# Design review: a nanobody against a Lentilactobacillus DUF5640 protein

Target, a DUF5640 domain-containing protein from Lentilactobacillus (possibly a single domain of it): MKKHILLGALALSTFGVMFASPTSANAATWHKGVPSILKSGVWKVAGVKEYWAFNNKGVYDIDGKYVYETNKPLYTKSGNKYTIKSNYSKTKNLKYVYCTLTKINKNKFKFVMPHTSKDKVVYYTTLTRTYKIK

Starting nanobody (VHH): QVQLVESGGGLVQAGGSLRLSCAASGSVFGIVKAGWYRQAPGKQREVVATSKDFVDPDYADSVKGRFTISRDNDKNTVDLQMNNLKPEDTADYYCRAHIFSREVPYGEYWGQGTQVTVSS

The site spans strands and loops of the target. It combines an acidic cluster (Glu50, Asp61, Asp63) with aromatic and aliphatic surface, including Val48, Tyr68, Tyr88, Met113, Tyr123 and Tyr124. Numbering is sequential along each chain and follows no antibody scheme.

All structures and outcomes here are computed predictions, with no experimental measurement behind them. Each variant is built on and compared with the baseline, the best design up to that point.

## 1. K52F+R96G

K52F+R96G is predicted to be deleterious, and the starting design stays the baseline. Lys52 in CDR2 forms a salt bridge with target Asp61 and lies against target Tyr68, while Arg96 in CDR3 pairs with target Asp63. The variant cannot be placed reliably, so its contacts are unknown. Removing positive charge opposite the acidic cluster is the likely cost.

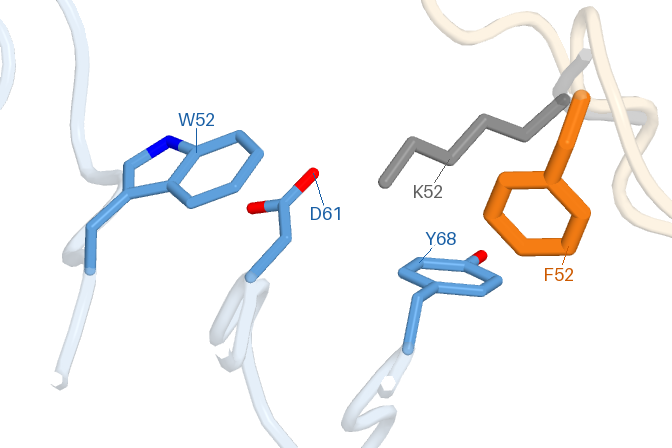
K52F overlaid on the baseline pose, with the old side chain gray, the new one orange, and target Trp52, Asp61 and Tyr68 blue. The close-ups each come from a single predicted structure, whose polar contacts are dashed; the text follows the consensus of the predictions, so the two can differ.

## 2. R102T+P105I+Y106L

Predicted affinity decreases sharply with R102T+P105I+Y106L, all in CDR3. Binder Tyr106 rests on target Val45, Val48 and Met113 and hydrogen-bonds to target Glu50. Binder Pro105 meets target Phe15, and binder Arg102 has no consistent partner. The new binding mode is uncertain. Leucine lacks tyrosine's ring and hydroxyl, a plausible loss, though the other changes may contribute.

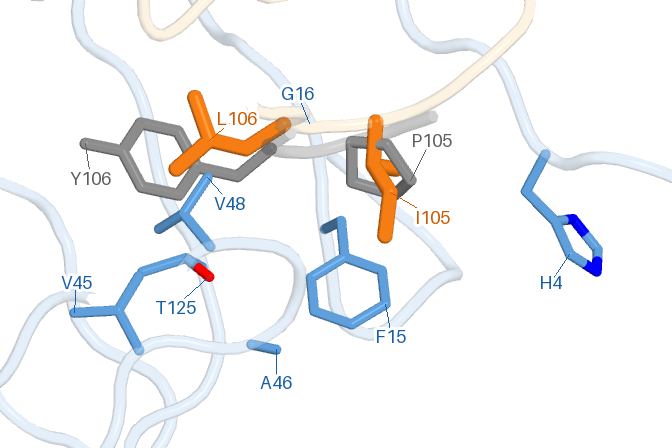
Y106L and P105I, with target residues including Phe15, Val45 and Val48.

## 3. V55A+F100Y+E108F

V55A+F100Y+E108F is predicted to be strongly deleterious and yields no dependable pose. In the baseline, CDR2 Val55 contacts target Tyr68, CDR3 Phe100 sits among target Gly16, Met113, Tyr123 and Tyr124, and CDR3 Glu108 grazes target Val48. Alanine offers less nonpolar surface, and a hydroxyl at 100 may fit poorly, but the effects cannot be separated.

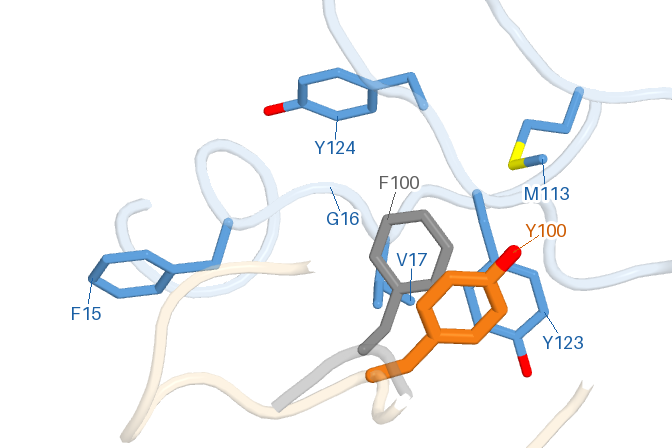
F100Y overlaid on the baseline pose, near target Gly16, Met113, Tyr123 and Tyr124.

## 4. Y106K+E108D

With Y106K+E108D in CDR3, predicted affinity decreases greatly. The variant's placement is unresolved. Lysine could in principle pair with target Glu50, but it probably cannot replace an aromatic ring against target Val45, Val48 and Met113. Aspartate at binder position 108 keeps the charge and shortens a side chain with only marginal contact.

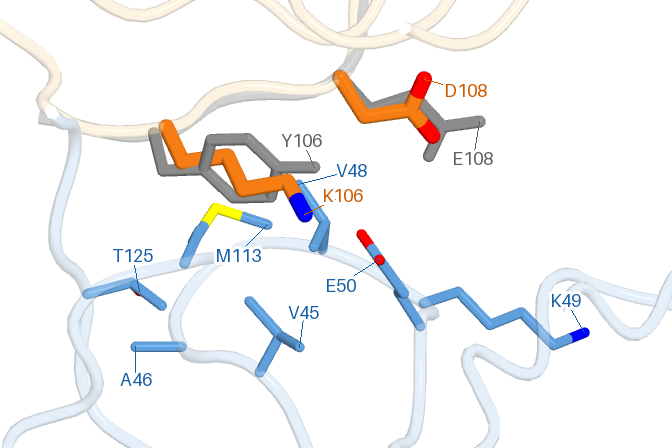
Y106K and E108D on the baseline pose, with target Val45, Val48, Glu50 and Met113.

## 5. K33R+D56E+P105V

The combination K33R+D56E+P105V is predicted to be deleterious. CDR1 Lys33 forms salt bridges with target Glu50, Asp61 and Asp63, whereas CDR2 Asp56 only brushes target Lys90. No trustworthy contacts emerge for the variant. Arginine's broader head may suit the acidic cluster less well despite its equal charge, and replacing binder Pro105 may alter the loop beside target Phe15.

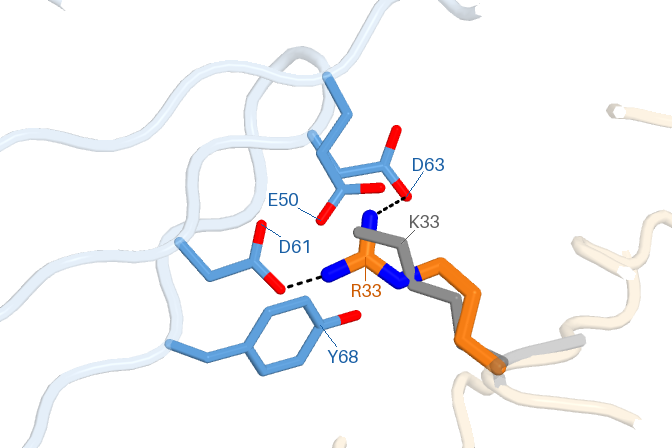
K33R with target Glu50, Asp61, Asp63 and Tyr68.

## 6. Y106F+G107R

Y106F+G107R brings a large decrease in predicted affinity, and the pose becomes uncertain. Phenylalanine keeps the CDR3 ring but lacks the hydroxyl that bonds to target Glu50. Arginine adds bulk where binder Gly107 lightly touches target Val48. Either the missing bond or crowding could explain the result.

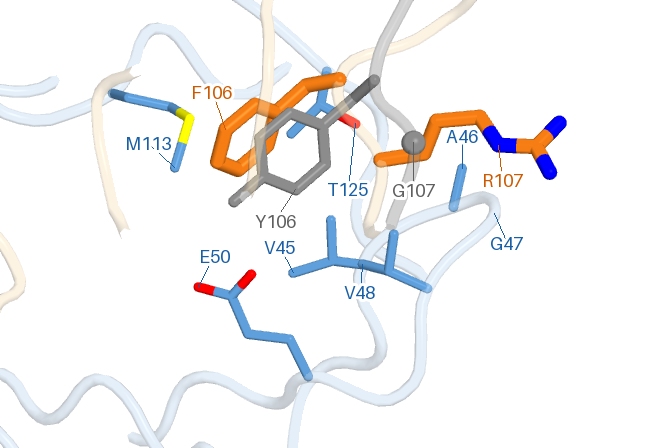
Y106F and G107R on the baseline pose, beside target Val45, Val48, Glu50 and Met113.

## 7. F54Y+F100P+R102E

F54Y+F100P+R102E is predicted to be highly deleterious. CDR2 Phe54 nestles against target Tyr88, Val97, His115 and Thr116, where an added hydroxyl may be hard to accommodate. Proline at CDR3 position 100 removes the ring facing target Met113, Tyr123 and Tyr124 and constrains the backbone, while R102E reverses a charge. Without a reliable pose, each remains a possible cause.

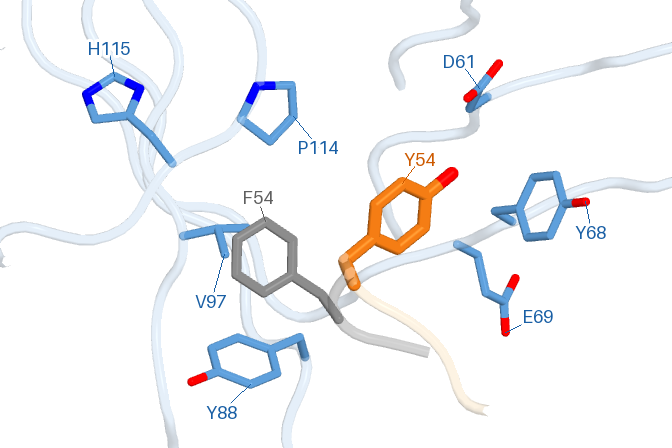
F54Y superimposed on the baseline pose, with target Tyr88, Val97, Pro114 and His115.

## 8. D56Q+H98K+R102F

For D56Q+H98K+R102F, predicted affinity decreases steeply. CDR3 His98 lies against target Glu50 and hydrogen-bonds to it, and a flexible lysine may not reproduce that geometry despite its complementary charge. The variant has no well-defined placement, however, and the peripheral changes at binder positions 56 and 102 could matter as much.

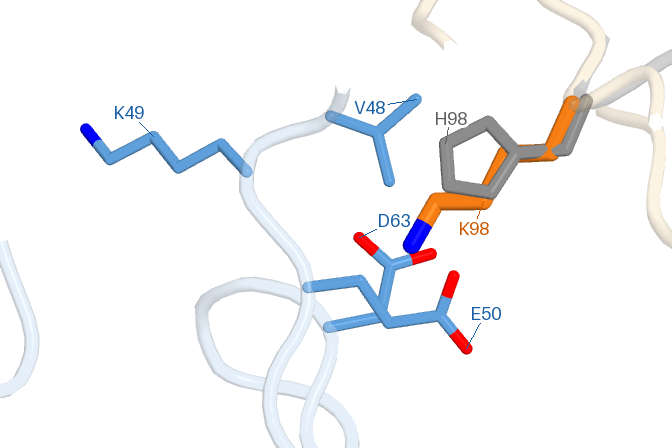
H98K on the baseline pose, with target Val48, Lys49, Glu50 and Asp63.

## 9. D56E+R102F

D56E+R102F is predicted to be strongly deleterious, so the starting design is still the baseline. Binder Asp56 only skims target Lys90 and binder Arg102 has no stable contact, yet the variant loses its defined pose. The contacts do not explain this. The result also cautions against blaming H98K alone in variant 8, which shares R102F.

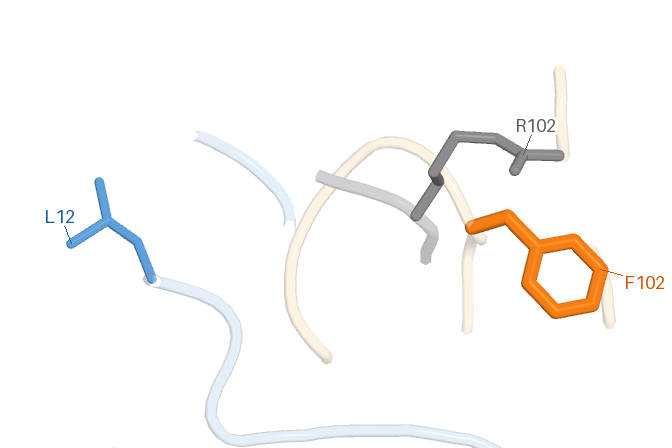
R102F with target Leu12.

## 10. G30N+T50V

G30N+T50V is predicted to be beneficial and becomes the baseline. In CDR1, Asn30 settles against target Tyr123, which glycine hardly reached. In CDR2, Val50 trades threonine's hydrogen bond to target Tyr68 for nonpolar contact with the same residue. Binder Phe54 also gains contact with target Pro114. Closer packing against these tyrosines probably helps, although neither change is tested alone.

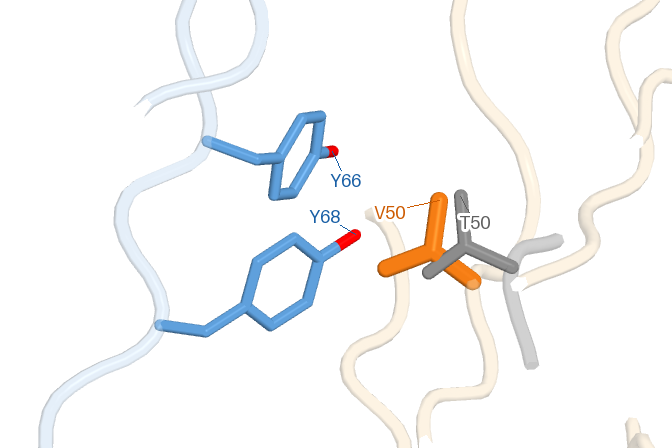
T50V with target Tyr66 and Tyr68.

## 11. F29R+H98Y+P105A

With F29R+H98Y+P105A, predicted affinity increases, and all three changes carry forward. CDR3 Tyr98 stays against target Glu50, reaches target Val48, and hydrogen-bonds to target Asp63 in place of histidine's bond to Glu50. CDR3 Ala105 keeps the contact with target Phe15.

In CDR1, Phe29 had contacted target Val17 and made a backbone hydrogen bond to target Tyr123, whereas Arg29 only grazes both. The longer reach of binder Tyr98 is therefore the most visible explanation, but it is not isolated.

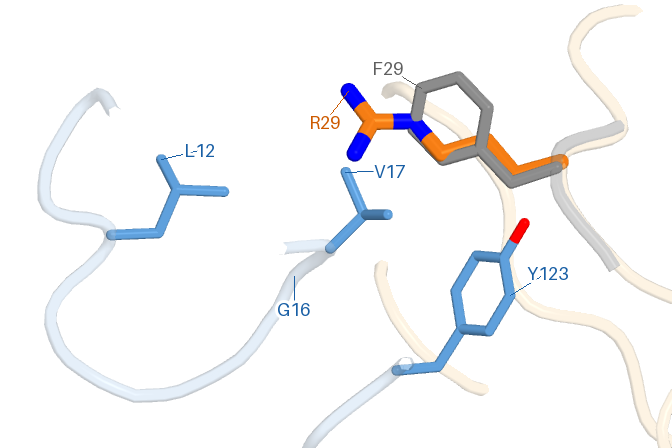
F29R with target Leu12, Gly16, Val17 and Tyr123.

## 12. V32F+D56G+V104N

V32F+D56G+V104N is predicted to be beneficial, making it the new baseline. CDR1 Val32 scarcely reached target Met113, but Phe32 lies against target Trp52, Met113 and Pro114. CDR3 Asn104 meets target Tyr124, where valine had no lasting contact. Binder Arg29, Tyr98 and Glu103 also gain packing against target Tyr123, Asp63 and Val121, respectively.

CDR2 Gly56 gives up the salt bridge that Asp56 made with target Lys90 in the preceding baseline. The added packing, including a large ring on a hydrophobic patch, appears to outweigh that loss.

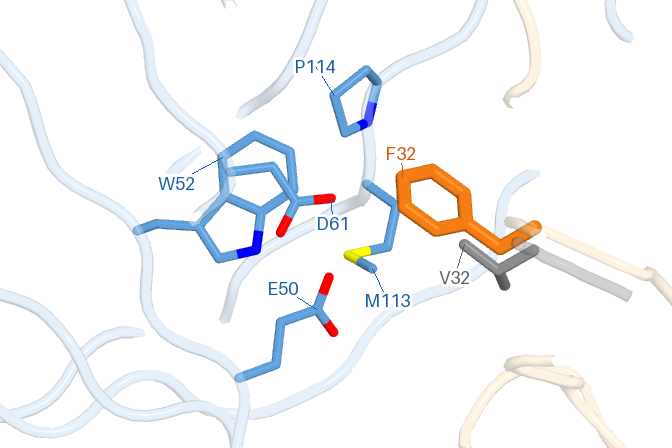
V32F with target residues including Trp52, Met113 and Pro114.

## 13. N30Y+E103D+G107A

N30Y+E103D+G107A decreases predicted affinity substantially and is not kept. CDR3 Glu103 lies along target Val121 and Tyr123 and shares a backbone-to-backbone hydrogen bond with target Tyr124. The shorter Asp103 holds none of these contacts, suggesting that length matters here beyond charge.

Binder Tyr30 still meets target Tyr123, and binder Ala107 remains marginal. Elsewhere, binder Arg29 loses its backbone bond to target Tyr123, and binder Phe32 loses target Pro114. New contacts, such as binder Val55 with target Tyr88, apparently do not compensate.

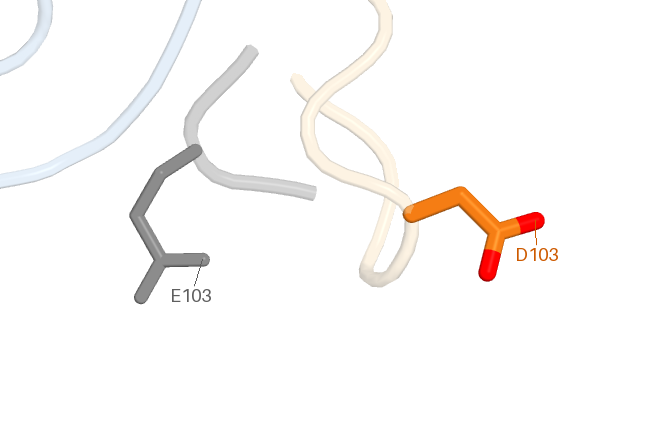
E103D with the baseline binder overlaid on the new pose and no target residue near enough to draw.

## 14. V50W+F54I+R102F

V50W+F54I+R102F is predicted to be highly deleterious, and the baseline stands. In CDR2, Ile54 retains target Val97 and Pro114 but loses Tyr88, His115 and Thr116, while Trp50 still meets target Tyr68. CDR3 Phe102 finds no steady partner where arginine brushed target Tyr123. The pose shifts, and binder Phe32 leaves target Trp52 and Pro114. A smaller side chain at 54 and a bulkier one at 50 may together unseat the binder, though R102F could contribute.

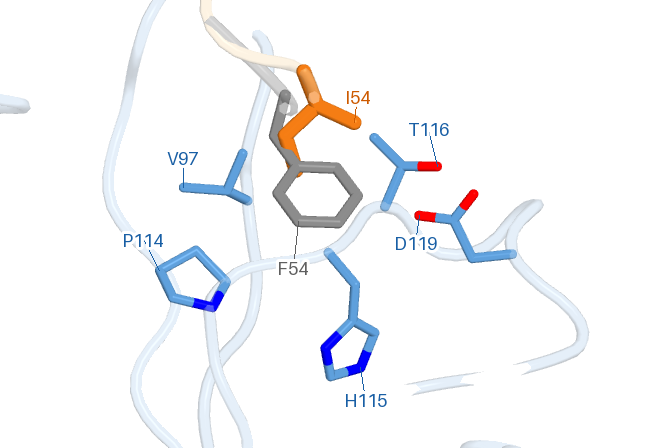
F54I with the baseline binder overlaid on the new pose, near target Val97, Pro114, His115 and Thr116.

## 15. F32V+Y98H+N104V

Under F32V+Y98H+N104V, which restores three starting residues, predicted affinity decreases, and the changes are dropped. Binder Val32 keeps only a glancing contact with target Met113. Binder His98 bonds to target Glu50 again but loses target Val48 and Asp63, and binder Val104 loses target Tyr124. Packing by binder Arg29 and Glu103 against target Tyr123 also disappears. This supports the value of binder Phe32, Tyr98 and Asn104 as a group, without ranking them.

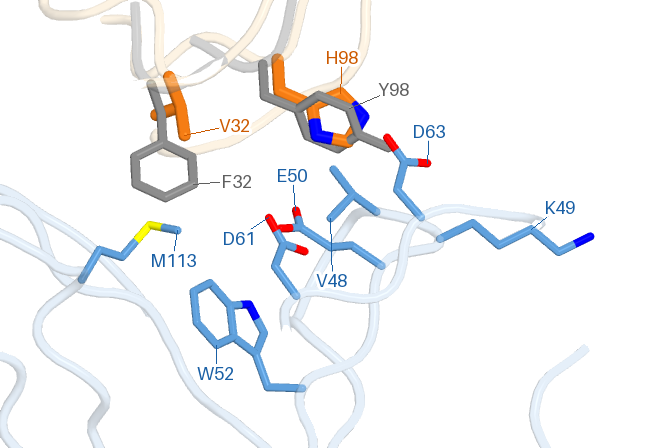
Y98H and F32V, with target Val48, Glu50, Trp52, Asp63 and Met113.

## The resulting design

The best design overall is variant 12, with predicted affinity far above that of the start. It carries F29R+G30N+V32F+T50V+D56G+H98Y+V104N+P105A, and its interface is modelled with confidence.

Final nanobody: QVQLVESGGGLVQAGGSLRLSCAASGSVRNIFKAGWYRQAPGKQREVVAVSKDFVGPDYADSVKGRFTISRDNDKNTVDLQMNNLKPEDTADYYCRAYIFSRENAYGEYWGQGTQVTVSS

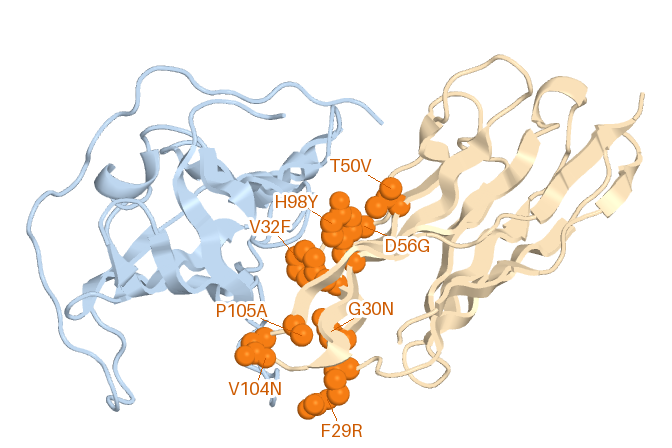
The whole final complex, with the target pale blue, the binder pale orange, and side chains that differ from the start as orange spheres.

## What this target wants from a binder

The predictions favor positive charge facing the target's acidic cluster, supplied by binder Lys33, Lys52 and Arg96. Around it they favor aromatic rings: phenylalanine at binder positions 32, 54 and 100 for largely nonpolar patches, and tyrosine at 98 and 106, where a hydroxyl can also reach target Asp63 or Glu50.

Smaller side chains suit the target's tyrosines, with binder Val47 and Val50 against Tyr66 and Tyr68, and binder Asn30 and Asn104 against Tyr123 and Tyr124. Binder Arg29 and Glu103 add packing and backbone hydrogen bonds along that last stretch.

Every variant combines changes, so single-position rules remain inferences. With that limit, the predictions argue against removing the binder's central charges or the rings at 32, 54, 100 and 106, shortening 103, or adding bulk at 50 or 107. Conservative swaps such as K33R and Y106F should not be assumed safe. Binder Arg102 is also best left alone: it makes little contact, yet every variant that replaces it is predicted to be strongly deleterious.